Q: The target is an acetyltransferase from Streptomyces.

Target sequence: MTAVVIDNQSESRFELHEDEKLAGFAEYHAFKDEIAFLHTEIGKQFGGRGLAGRLIGTALDTARERHLKVLPYCPFVRGYITKHPEYTDLVPQDDRARFGL

Starting minibinder: GGGGGEDEESEEMYRHLLDRFLPYFIKNNRRRILSVEDPEELRELFIQFLEKNGMYERAARKLAKVLMRRLAQ

In silico complex, binder last:
């Protein structure tokens, strides 16, 4: 029916659910005013449907709403920011070169 | 399989993350750290500090494992 992104705090990950099934997740470690995105998985059967972008876009929008700086250790999150450079300002300026941004 | 490539990237990432957060722990807990003799007490102090500063328990325990491995070397 619909895709929903939730923040599963006990597992420290944003989760994408499609029709109540876990389709993917973005794992994070938050500390002070920062959130580090470490690892992203999307189930193979959900790939190519824009669902990964929905997961990451929602996670980044949530970080902005919470006034968190983003540390994109996850290559998928870095790639998403490259394609959507409006999120670059979430990454601390001193860290952008390390992440290729 | 071997699994070495994935483990190495995760290990480097966690090492970098530890290096980023550890100075805050040291700066804010200097006296407690200097008086601790039991490695398990140090681990718990680090976990508590991480949780107090916004890290959820599962993530804090993962990062604390990285610290303990570093100290065991």
């Amino acid at each position: 029916m619909t895709a929903v992104v939730i923040d599963n705090q006990s597992e420290s990950r944003f989760e994408l659910h499609e029709d109540e099934k876990l389709a993917g997740f973005a794992e994070y470690h938050a500390f002070k005013d920062e959130i580090a995105f470490l690892h992203t998985e999307i189930g193979k059967q959900f790939g190519g449907r824009g669902l990964a972008g929905r997961l990451i876009g929602t996670a980044l929008d949530t970080a902005r709403e919470r006034h968190l700086k983003v540390l994109p250790y996850c290559p998928f999150v870095r790639g998403y920011i490259t394609k959507h450079p409006e999120y670059t300002d979430l990454v601390p300026q001193d860290d952008r070169a390390r992440f290729g941004l | 399989g071997g699994g070495g490539g994935e483990d190495e990237e995760s290990e480097e990432m966690y090492r970098h993350l530890l290096d980023r957060f550890l100075p805050y722990f040291i700066k804010n807990n200097r006296r407690r750290i200097l008086s601790v003799e039991d490695p398990e007490e140090l681990r718990e102090l680090f976990i508590q500090f991480l949780e107090k500063n916004g890290m959820y328990e599962r993530a804090a325990r993962k990062l604390a494992k990285v610290l303990m491995r570093r100290l065991a070397q």

A: Every structure and effect here is a computational prediction, unconfirmed by experiment.

Q: In the binder's loop, Met55 lies against target His29, Ala30 and Phe31, with a backbone hydrogen bond to Ala30. What does Met55Ile do?

A: It is predicted to destabilize the complex severely, and no reliable binding mode emerges. Isoleucine branches close to the backbone and may fit poorly where a slender, flexible methionine lets the two main chains meet.

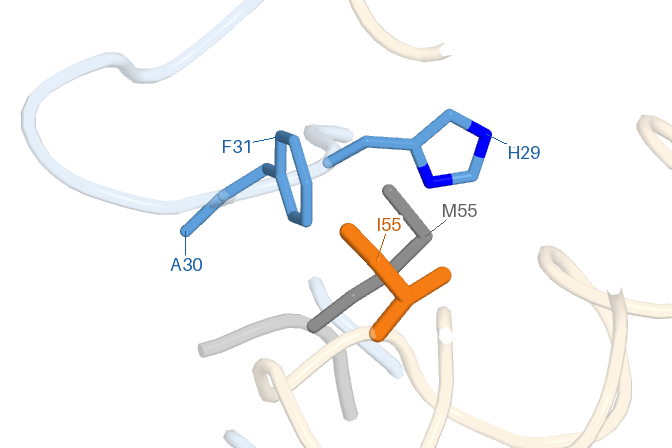
Met55Ile beside target His29, Ala30 and Phe31, with the old side chain gray, the new one orange and target residues blue. Dashes in these pictures mark polar contacts in a single prediction; the discussion ignores those that don't recur across predictions.

Q: Tyr24, in the binder's first helix, rests on target Phe31 and Lys32. What about Tyr24Arg?

A: Predicted binding is weaker. Arginine keeps Phe31 and forms a salt bridge with target Glu34, but the Lys32 contact goes, as does that between binder Leu17 and target His29. The new charge pair apparently cannot replace the ring's packing.

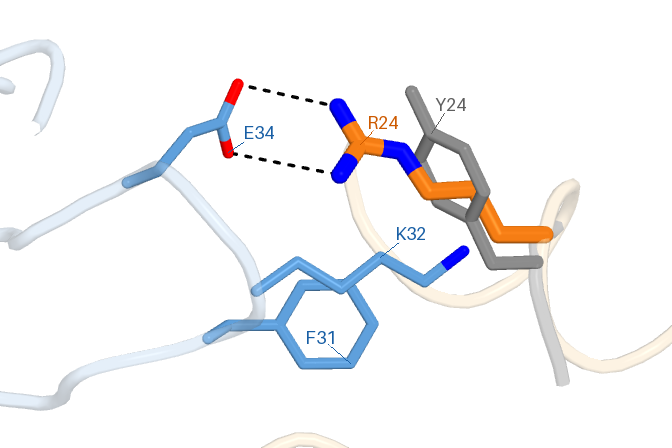
Tyr24Arg with target Phe31, Lys32 and Glu34.

Q: Asn53, in the second helix, touches target Phe31 and Lys32 and bonds backbone to backbone with Lys32. How does Asn53Ile fare?

A: Predicted binding is far weaker, with no dependable placement of the binder. A branched, nonpolar side chain may disturb the local backbone shape that this hydrogen bond needs.

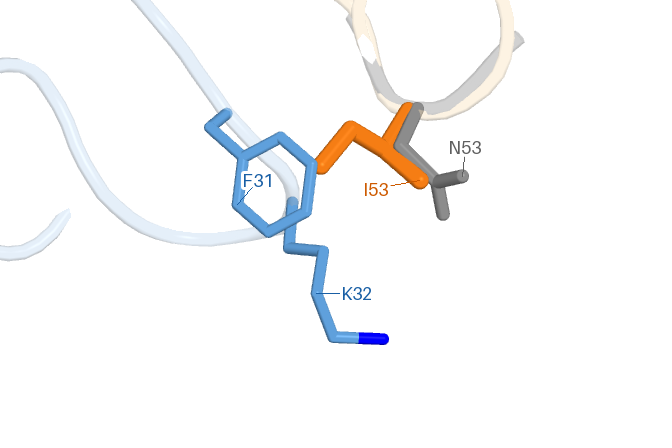
Asn53Ile overlaid on the parent's pose, near target Phe31 and Lys32.

Q: Asn53Gln/Tyr56Ile changes that asparagine along with a loop tyrosine, which hydrogen-bonds to target Gln9 and lies against Gln9 and Tyr28. What happens?

A: Predicted binding is essentially unchanged, so the starting design remains the parent. Gln53, also an amide, preserves the asparagine's contacts, while Ile56 shifts to target Glu11 and Ser12. Binder Tyr14 gains a hydrogen bond to target His29, and binder Arg58 one to the target's Glu11 backbone, though binder Leu17 leaves His29. Gains and losses may cancel.

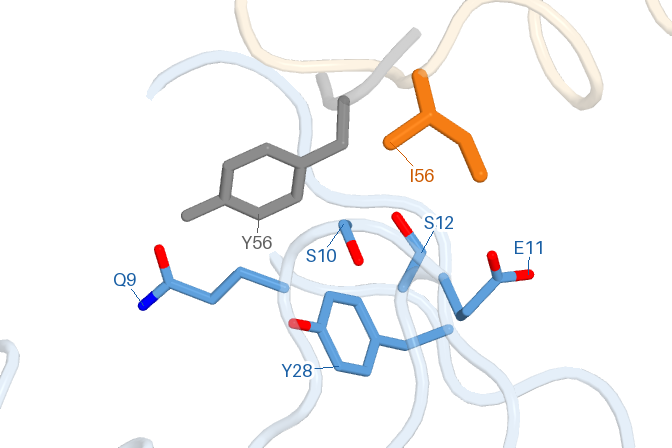
Tyr56Ile with target Gln9, Glu11, Ser12 and Tyr28.

Q: Leu34Arg/Tyr56Asp replaces the same tyrosine and a first-helix leucine that has no consistent target contact. What is the result?

A: The pair is predicted to destabilize the complex greatly, leaving its arrangement uncertain. Asp56 could be repelled by target Glu11, or Arg34 could upset the binder's fold. This mutant cannot separate the two.

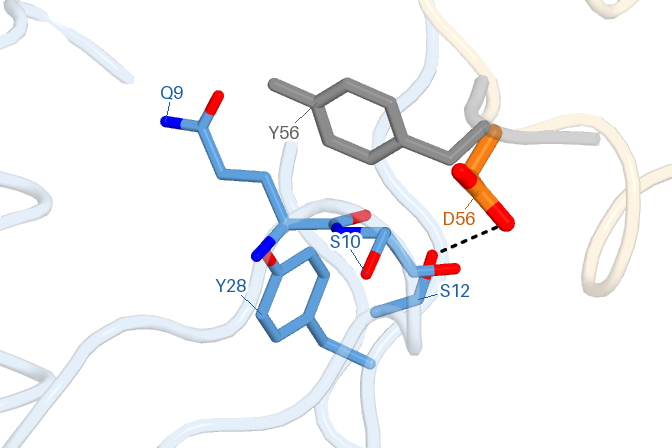
Tyr56Asp near target Gln9, Ser10, Ser12 and Tyr28.

Q: Arg20, in the first helix, forms salt bridges with target Glu34 and Asp95 and touches Leu71. What if it changes together with the tyrosine on target Phe31 and Lys32, in Arg20Leu/Tyr24Trp?

A: Predicted binding falls steeply, and no trustworthy complex appears. Leucine cannot pair with the acidic residues, and tryptophan may be too bulky. Either could be responsible.

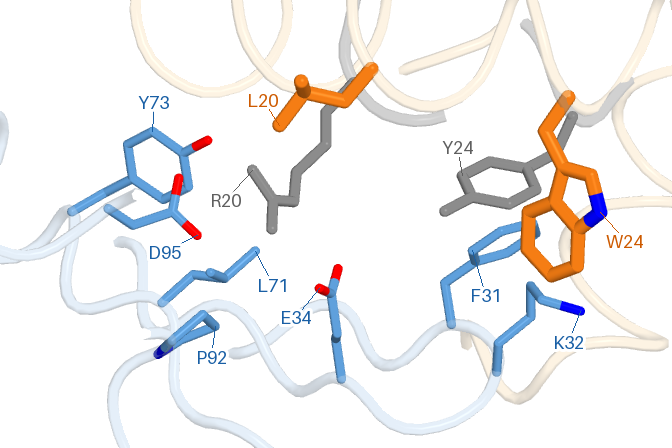
Arg20Leu/Tyr24Trp overlaid on the parent's pose, near target Phe31, Lys32, Glu34, Leu71 and Asp95.

Q: Arg58, in the third helix, lies along target Glu11 and makes a salt bridge with it. What does Arg58Phe do?

A: It is predicted to stabilize the complex substantially, and this mutant becomes the parent. The ring still contacts Glu11, and binder Leu17 now also reaches target Ala36 and Leu38. The salt bridge is evidently dispensable. The benefit may come from subtly better seating of the binder, although the local contacts do not explain its size.

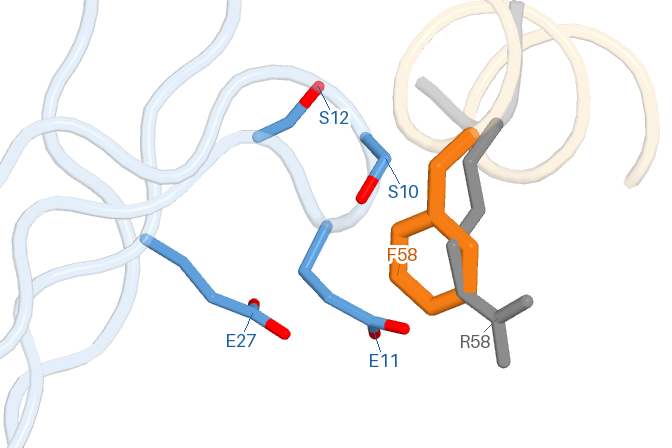
Arg58Phe with target Ser10, Glu11, Ser12 and Glu27.

Q: Phe49, in the second helix, meets target Phe31, and Lys62, in the third, pairs with target Glu27. How does Phe49Arg/Lys62Gln compare with the new parent?

A: Predicted binding is much weaker, without a credible docked structure. The mutant puts a charge into a hydrophobic cluster and removes the charge that pairs with Glu27. Both are plausible costs, but their shares are unknown.

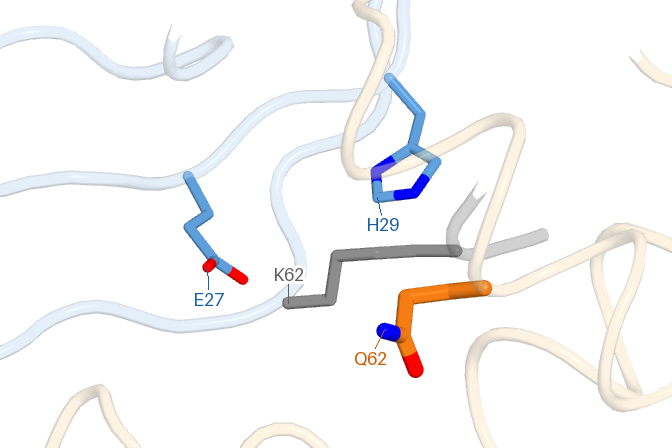
Lys62Gln overlaid on the parent's pose, near target Glu27 and His29.

Q: In this parent, Met55 contacts target His29 and Ala30 and retains its backbone bond to Ala30. What about Met55His?

A: A large destabilization of the complex is predicted, and the binder's position is unresolved. Neither a polar ring nor the earlier branched chain substitutes for methionine, which suggests that this spot needs flexibility as well as hydrophobicity.

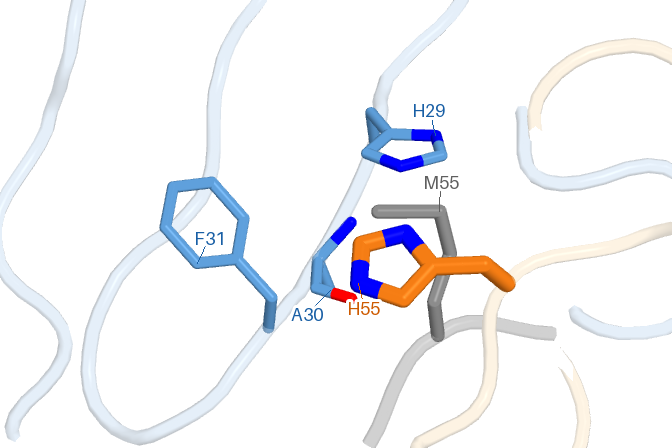
Met55His beside target His29, Ala30 and Phe31.

Q: Tyr56 still touches target Gln9 and Tyr28, hydrogen-bonding to Gln9. What follows from Tyr56Phe?

A: Predicted binding weakens. The ring keeps both neighbors but loses the hydrogen bond, so the hydroxyl probably helps when a ring occupies this spot. It is not always required, since the Ile56 double mutant manages by making different contacts.

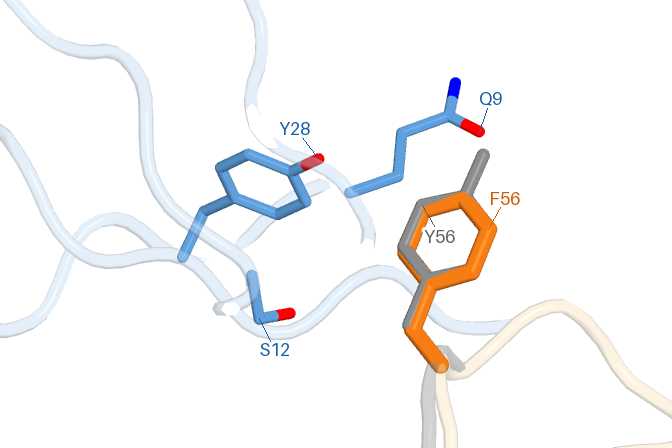
Tyr56Phe with target Gln9, Ser12 and Tyr28.

Q: Tyr14, in the first helix, sits against target His29 and Leu38. What is expected of Tyr14Val?

A: It is predicted to destabilize the complex sharply, with no convincing binding mode. Valine is probably too short to span those residues, and it is also a poor helix former.

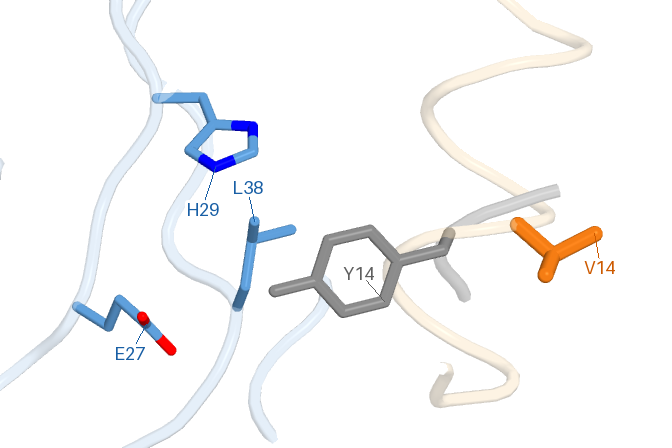
Tyr14Val near target Glu27, His29 and Leu38.

Q: Its neighbor Met13 leans on target Tyr73. How does Met13Arg fare?

A: Predicted binding is stronger, and the mutation joins Arg58Phe in the parent. Arginine keeps Tyr73 and adds a hydrogen bond to the target's Leu38 backbone, so its long stem and polar tip both seem useful. Binder Phe21 gains contact with target Leu71. Meanwhile binder His16 loses its packing and hydrogen bond with target Arg98, and binder Arg20 sits close to that like charge.

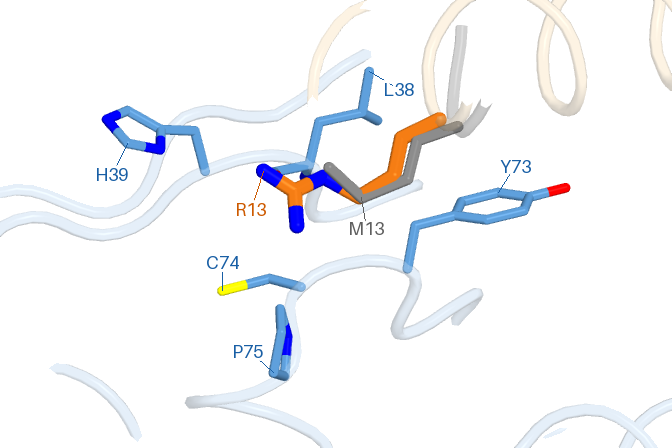
Met13Arg with target Leu38, His39, Tyr73 and Pro75.

Q: Arg13Val/Gly54Leu replaces that arginine, with its Leu38 and Tyr73 contacts, and a loop glycine that only grazes target Ala30. What happens?

A: Predicted binding drops drastically, and the complex has no reliable geometry. Valine lacks arginine's reach, while leucine may strain a turn suited to glycine. The loss cannot be assigned to either alone.

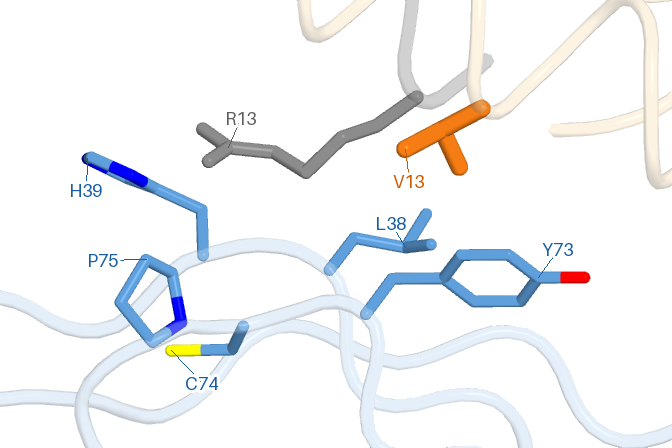
Arg13Val near target Leu38, His39, Tyr73 and Pro75.

Q: In the first helix, Ser10 makes no lasting target contact, and His16 touches target Tyr73. What does Ser10Leu/His16Asp do?

A: Together they are predicted to stabilize the complex, and both are carried forward. Leu10 reaches target His39, while Asp16 stays against Tyr73. Leucine may extend the buried surface and support the helix, and aspartate might suit the charge of target Arg98, though no salt bridge appears. Neither mutation's contribution is isolated.

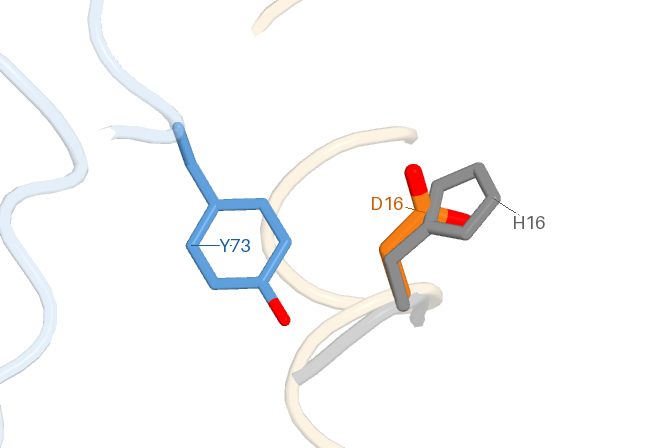
His16Asp beside target Tyr73.

Q: Tyr56 has its usual contacts with target Gln9 and Tyr28, and Phe58 rests on target Glu11. What about Tyr56Ser/Phe58Arg?

A: Predicted binding holds about level, and the parent is retained. Ser56 hydrogen-bonds to target Ser12, and Arg58 restores the Glu11 salt bridge. Given the earlier gain from Phe58, this suggests that serine compensates, or that phenylalanine matters less in the current parent.

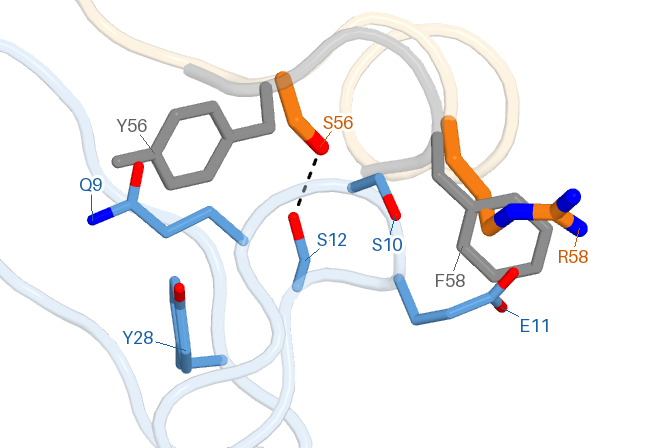
Tyr56Ser/Phe58Arg with target Gln9, Glu11, Ser12 and Tyr28.

Q: Arg20 bridges target Glu34 and Asp95, touches Leu71 and lies near Arg98. Asn53 contacts target Phe31 and Lys32, now with a further hydrogen bond to Lys32. How does Arg20His/Asn53His compare?

A: It is predicted to destabilize the complex. His20 keeps Leu71 and hydrogen-bonds to Glu34, but the salt bridges vanish. His53 keeps the packing and backbone bond but loses the additional hydrogen bond. Binder Tyr14, Phe21 and Tyr24 also part from target His29, Leu71 and Lys32, respectively. Lost charge pairing is a likely contributor, though the mutations act together.

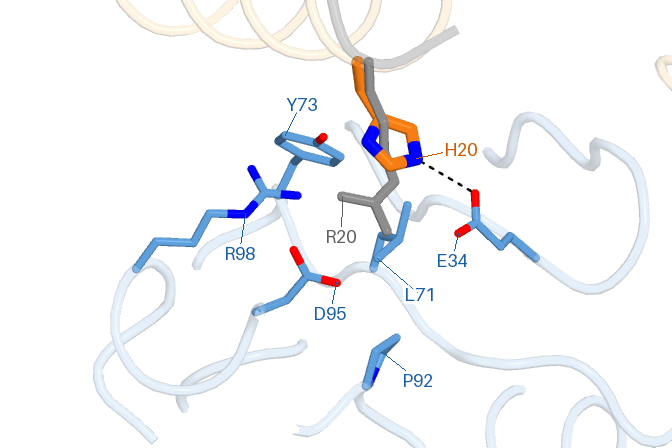
Arg20His with target Glu34, Leu71, Asp95 and Arg98.

Q: Arg13 bonds to the target's Leu38 backbone and lies on Tyr73. Ala59, in the third helix, touches target His29 and hydrogen-bonds to it through its own backbone. What does Arg13Phe/Ala59Gly do?

A: Predicted binding is about the same, so the parent stays. Phe13 covers target Leu38, Tyr73 and Pro75, while Gly59 only brushes target Ser12 and His29. Binder Leu10 gains target Leu38, binder Asp16 hydrogen-bonds to Tyr73, and binder Phe58 reaches Ser12. Binder Phe21 loses target Leu71, and binder Lys62 its salt bridge with target Glu27. Broader packing may offset the lost polar contacts.

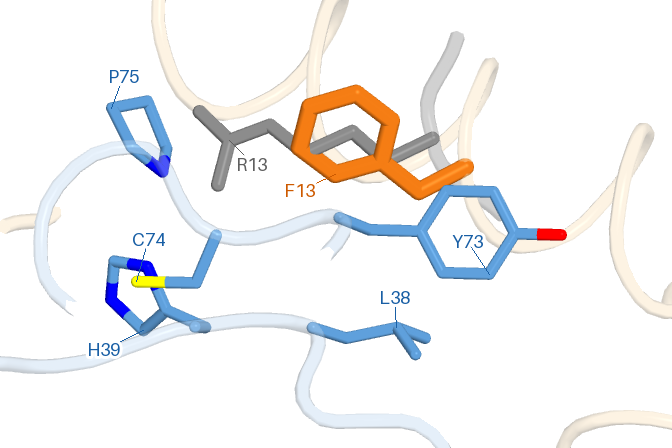
Arg13Phe with target Leu38, Tyr73 and Pro75.

Q: Which design comes out best overall?

A: It is Ser10Leu/Met13Arg/His16Asp/Arg58Phe, with a confidently modelled interface and much stronger predicted binding than the starting design.

Final sequence: GGGGGEDEELEERYRDLLDRFLPYFIKNNRRRILSVEDPEELRELFIQFLEKNGMYEFAARKLAKVLMRRLAQ

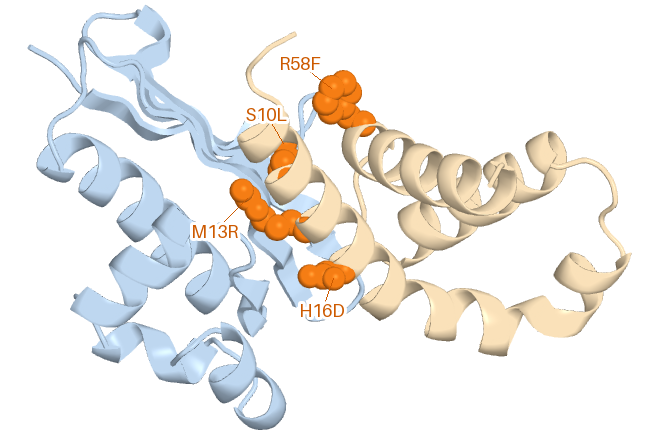
The final complex, with the target pale blue, the binder pale orange and side chains that differ from the start as orange spheres.

Q: What does this target want from a binder?

A: The predictions favor hydrophobic and aromatic cover across its strands. Binder Tyr14 and Leu17 lie over target His29 and Leu38, and binder Phe21, Tyr24, Phe49 and Leu50 surround target Phe31, although Leu17, Phe21 and Leu50 are never varied. Flexible Met55 and an amide at binder position 53 accompany backbone bonds to target Ala30 and Lys32.

Around that core, they favor a large side chain at binder position 13 against target Tyr73, with arginine preferred to methionine, and Leu10 and Asp16 as a pair. Binder Arg20 complements target Glu34 and Asp95, though it is only replaced in double mutants. Phe58 gives the largest gain, yet binder positions 56 and 58 accept other combinations, and tyrosine is preferred to phenylalanine at 56.

The predictions argue against isoleucine at binder position 53 or 55, histidine at 55, valine at 14 and arginine at 24. Trading aromatic packing for a salt bridge is not reliably favored on this surface.